Designing a minibinder against a Flavobacteriaceae collagen-like protein

The target was a collagen-like protein from Flavobacteriaceae.

Target sequence: MIMKKLLFLFTIIGLTLTSCSNEGPVGPQGPPGMDGEDGLNGYLGTTFDVNVDLNNSTGYEALINFNDAGVEVYESDAVLVYHKVGEDGTTDDGQPVEIFEQLPQTYYVDGGEFQYNFDYTFYDVRLFIISNIDAATISADYTDNQDFRIIVVPADYLENSGVDVSDYNAVQSLIDMEDHDIIDVSPLQ

Starting binder sequence: GYEPVDDALPVEAVSDRLLRVELPPEDVPIGETYKARVLFYREIDGEPVLVQTQNNNLKRLSGPVPALHVLKQDALGRPLEDVAVEAELYRAN

All structures and effects on binding described here were computed, not measured.

Trial 1. Changing R to D at position 60 gave a large loss in predicted affinity. Binder R60 had only grazed target Y108, yet with D60 the binder could not be placed confidently. So light a contact explains little, although aspartate reverses the charge and suits strands poorly, and may have unsettled the binder strand here.

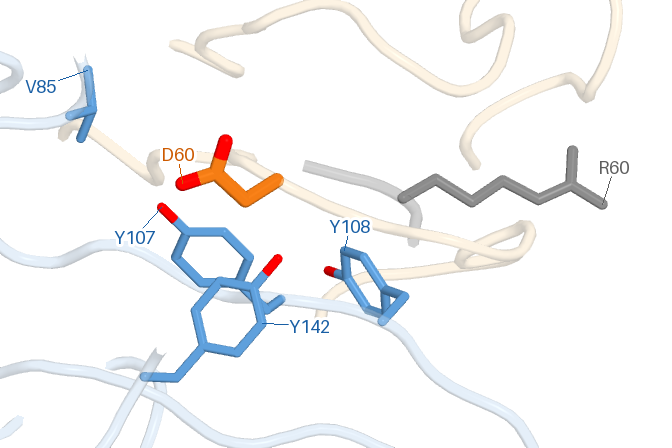
R (gray) to D (orange) at position 60, overlaid on the parent's pose, with target V85, Y107, Y108 and Y142 in blue. Dashes in these pictures mark polar contacts in a single prediction; some don't hold up in repeat predictions, and the text doesn't count them.

Trial 2. Q to D at position 52 enhanced predicted binding, and the variant became the parent sequence. This strand residue went from brushing target N22 to having no stable contact, while the binder shifted and its K35 stopped packing against target S166. These contacts do not account for the gain.

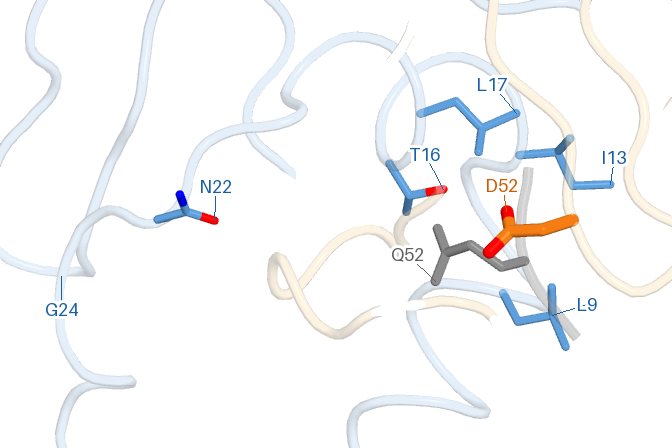
Q to D at position 52, with target I13, T16, L17 and N22.

Trial 3. V to M at position 65 was predicted to be highly beneficial and was carried forward. Valine in this binder loop had made no lasting contact, whereas methionine lay against target Y108, probably because its longer, flexible side chain could reach the ring. As the binder moved, its L23 and P66 left that ring. Binder K59 gained a salt bridge to target E101, binder H69 a hydrogen bond to target E113, and binder L76 packing against target Y120.

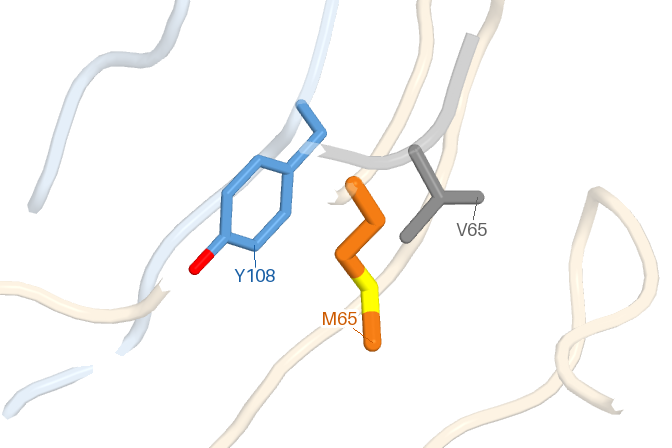
V to M at position 65, with target Y108.

Trial 4. With Q to A at position 54, the binder was expected to associate about as readily as the parent sequence, which was retained. Neither side chain at this strand position held a steady target contact, so shortening it probably cost little. Elsewhere, binder H69 lost its bond to target E113, while binder L61 gained packing against target F114.

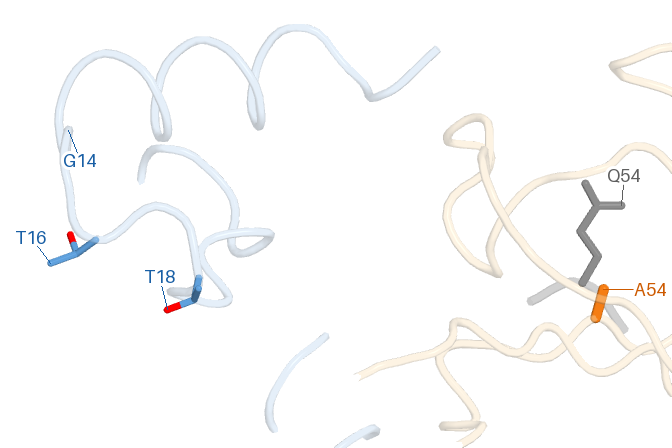
Q to A at position 54, with target G14, T16 and T18.

Trial 5. Y to T at position 2, together with R to Y at position 17, moved predicted binding upward, and both entered the parent sequence. Binder Y2, in the first strand, had skimmed target D164 and S166. T2 made no stable contact, nor did loop position 17 before or after, and binder K35 lost its salt bridge to target D164. The contacts leave the gain unexplained, and neither edit can be credited alone.

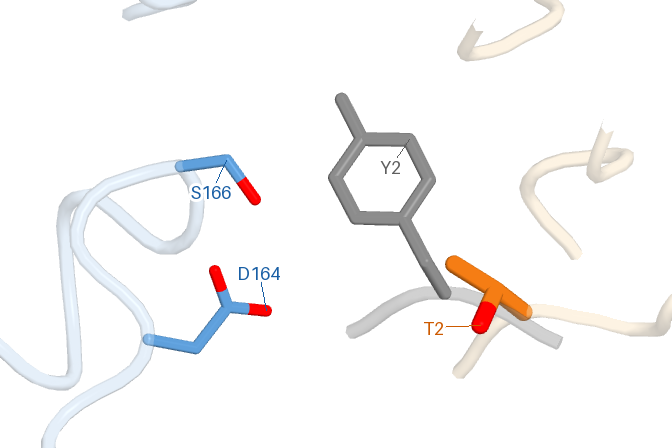
Y to T at position 2, with target D164 and S166.

Trial 6. N to Y at position 57, paired with R to W at position 78, was computed to reduce affinity and was dropped. Strand position 57 kept its backbone bonds to target P104 and T106, but traded a hydrogen bond to the backbone of target Q102 for one to that of S166. Loop position 78 lost its faint contact with target T16 and L17. Binder L71 also left target F128 and I130, and binder A75 lost its backbone bond to target Y120. Either bulky ring might have caused the rearrangement.

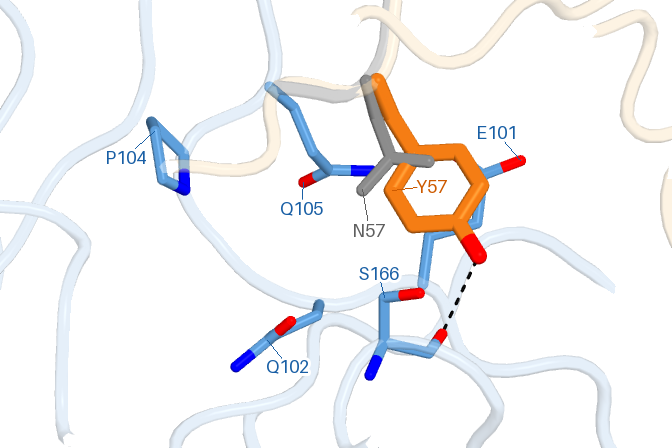
N to Y at position 57, with the parent overlaid on the new pose, beside target Q102, P104, Q105 and S166.

Trial 7. T to K at position 33 left predicted affinity essentially unchanged and was not kept. On this binder strand, threonine had scarcely reached target E101, whereas lysine formed a salt bridge with it. Binder N57 meanwhile stopped packing against that glutamate. Pairing charges means stripping away some of their water, which may have cancelled the benefit.

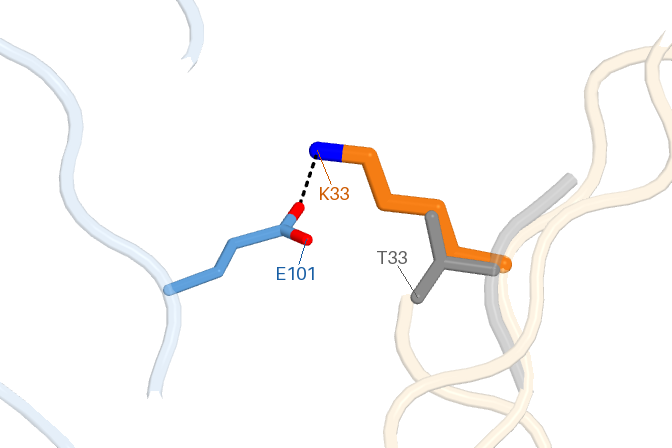
T to K at position 33, with the parent overlaid on the new pose, beside target E101.

Trial 8. Next came A to E at position 67. Modelled binding was about the same, and the parent sequence stood. This strand residue bonded to target Y108 through its backbone, which glutamate also did. Binder N56 gained hydrogen bonds to target T106 and binder N57 lost packing against target E101, with no evident net benefit.

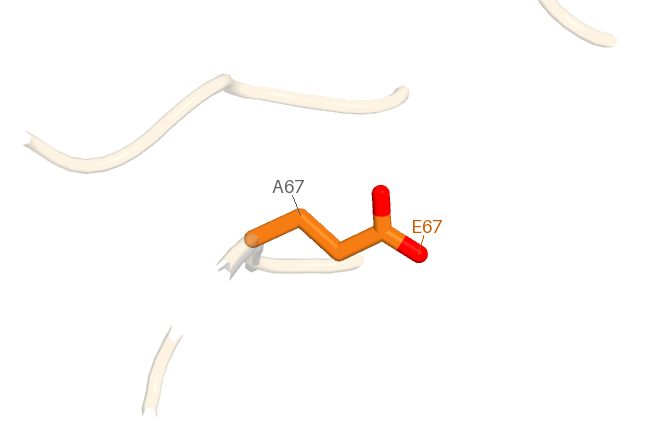
A to E at position 67, with the parent overlaid on the new pose and no target residue near enough to draw.

Trial 9. H to Y at position 69 was predicted to be detrimental and was set aside. The histidine, on a binder strand, had hydrogen-bonded to target E113 and, through its backbone, to target Q115. Tyrosine kept neither bond. Binder L68 also left target T106, and binder L71 left target F128 and I130, suggesting that the larger ring displaced the strand.

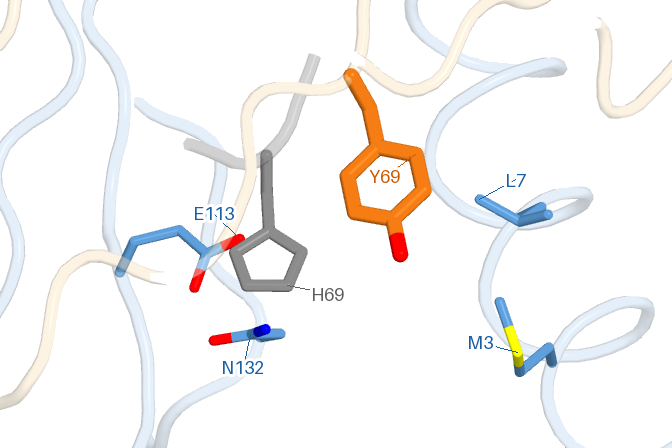
H to Y at position 69, with target M3, L7, E113 and N132.

Trial 10. With A to T at position 67, the binder was expected to associate less readily, so alanine stayed. The backbone bond to target Y108 survived and binder N57 lost packing against target E101, but both had also happened with glutamate, so they do not explain the decline. Perhaps the site tolerated length better than branching close to the backbone.

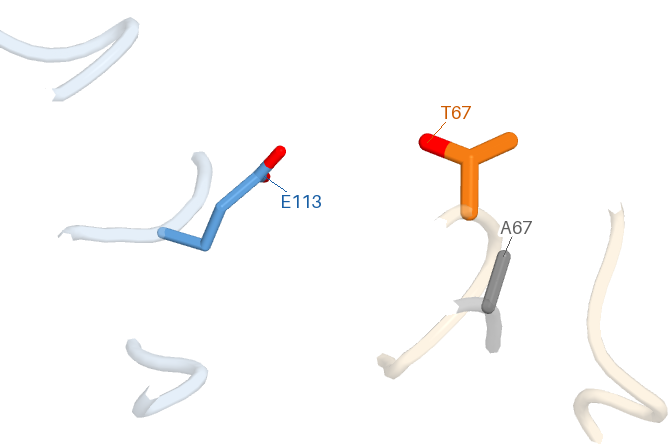
A to T at position 67, with target E113.

Trial 11. V to Y at position 51 moved predicted binding in neither direction and was not adopted. Neither residue at this strand position engaged the target steadily, so the added aromatic surface apparently found no partner.

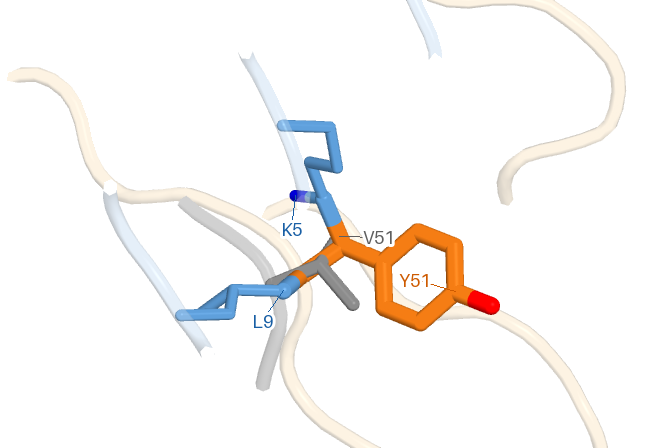
V to Y at position 51, with target K5 and L9.

Trial 12. S to P at position 62 was computed to reduce affinity sharply and was discarded. In this binder loop, serine had paired backbone to backbone with target Y108 and hydrogen-bonded to the backbone of target D110. With proline, no reliable binding arrangement emerged. Proline lacks both an amide hydrogen and a hydroxyl and restricts backbone geometry, any of which could have broken this network.

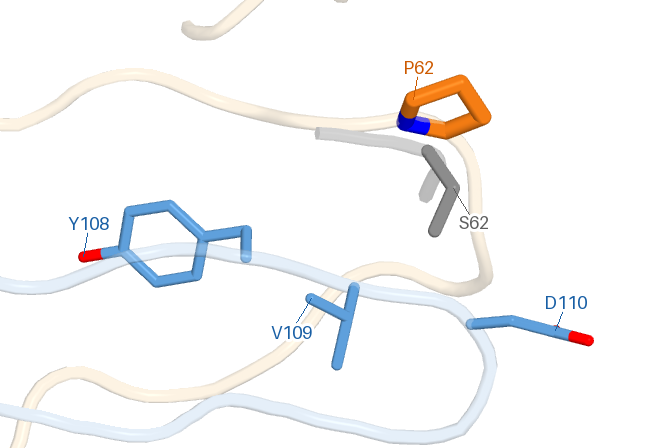
S to P at position 62, with target Y108, V109 and D110.

Trial 13. G to Y at position 63 brought a large loss in predicted affinity, and glycine stayed. Its backbone bond to target D110 gave way to glancing contacts along target Y108 to G112, and binder A75 stopped packing against target Y120. The loop probably needed glycine's small size or unusual backbone freedom.

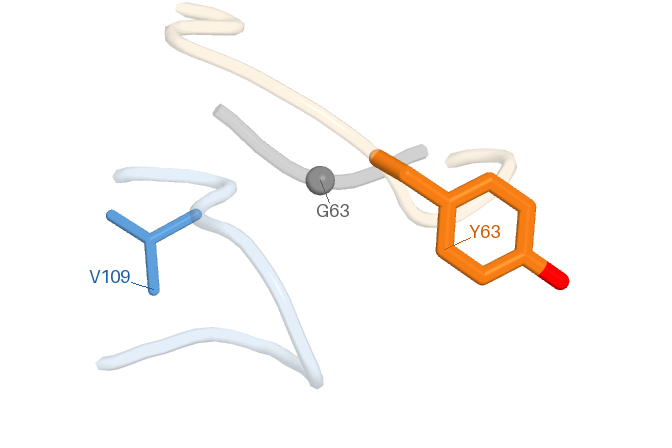
G to Y at position 63, with the parent overlaid on the new pose, beside target V109.

Trial 14. M to L at position 65 came with L to S at position 76. Predicted binding was greatly diminished, and neither edit was kept. Both loop residues still met their target partners, Y108 and Y120 respectively, but binder A75 lost its backbone bond to target Y120. New polar contacts from binder K35 and S62 did not compensate. Branched leucine may have fitted less well than methionine, or serine may have offered too little nonpolar surface; the trial cannot separate these effects.

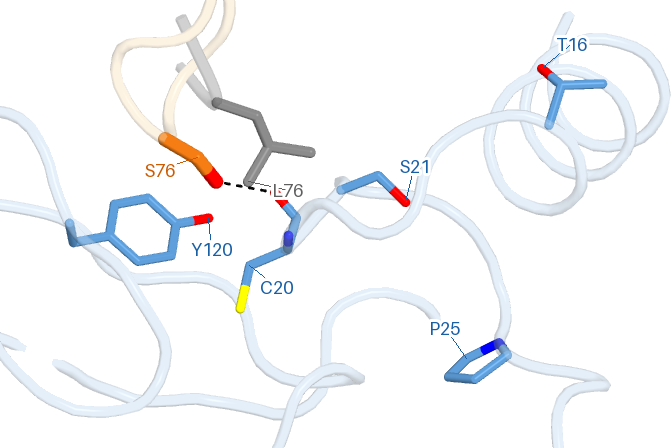
L to S at position 76, with target T16, C20, S21, P25 and Y120.

Trial 15. S to R at position 62 was predicted to harm binding and was dropped. Arginine kept the backbone pairing with target Y108, packed against target V109 and formed a salt bridge with target D110, but lost serine's bond to that residue's backbone. Taken with the proline result, this suggests that a small hydrogen-bonding residue suited the loop.

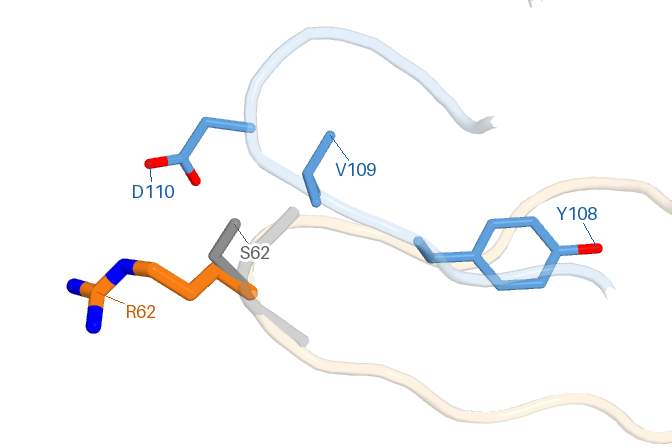
S to R at position 62, with the parent overlaid on the new pose, beside target Y108, V109 and D110.

Trial 16. With L to I at position 61, the binder was expected to associate about as readily as the parent sequence, so leucine remained. Both residues in this loop nestled against target Y107, V109 and Y142 and paired with the backbone of target Y108. This hydrophobic patch apparently accepted either shape.

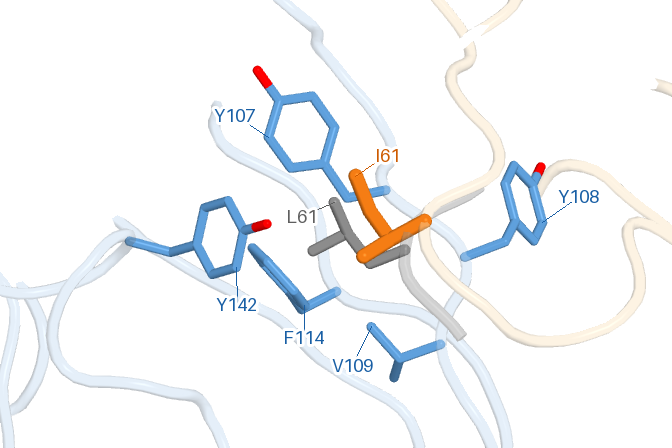
L to I at position 61, with target Y107, Y108, V109, F114 and Y142.

The best design overall came from trial 5 and carried Y to T at position 2, R to Y at position 17, Q to D at position 52 and V to M at position 65. It was predicted to bind far better than the start, with a confidently modelled interface.

Final binder sequence: GTEPVDDALPVEAVSDYLLRVELPPEDVPIGETYKARVLFYREIDGEPVLVDTQNNNLKRLSGPMPALHVLKQDALGRPLEDVAVEAELYRAN

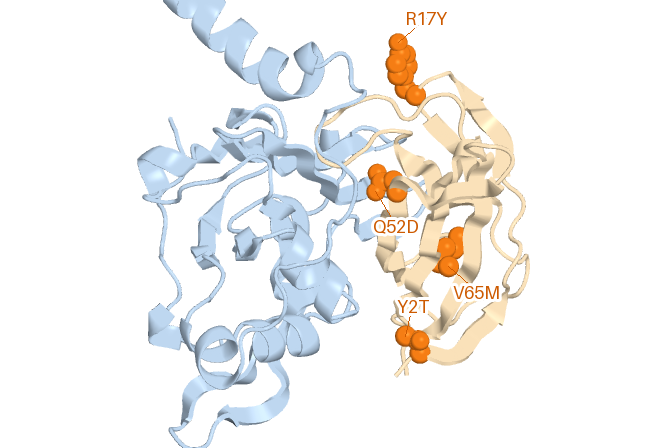
The final complex, with the target in pale blue, the binder in pale orange and side chains that differ from the start as orange spheres.

The predictions favored a binder whose residues 57 to 63 form backbone hydrogen bonds along target P104 to D110. Within that binder segment, they favored leucine or isoleucine at 61, serine at 62 and glycine at 63, with asparagine retained at 57 and arginine at 60. Beyond it, they favored methionine at binder position 65 against target Y108, histidine at 69 beside target E113, and nonpolar side chains at 71, 75 and 76 against target F128, I130, F118 and Y120, although those last positions were never edited alone. Aspartate was preferred to glutamine at 52 for reasons the contacts did not reveal.

The predictions argued against aspartate at binder position 60, proline or arginine at 62, tyrosine at 63 or 69, and threonine at 67. An added salt bridge was not enough to improve predicted binding, and preserving the backbone pairing and nearby nonpolar packing appeared to matter more.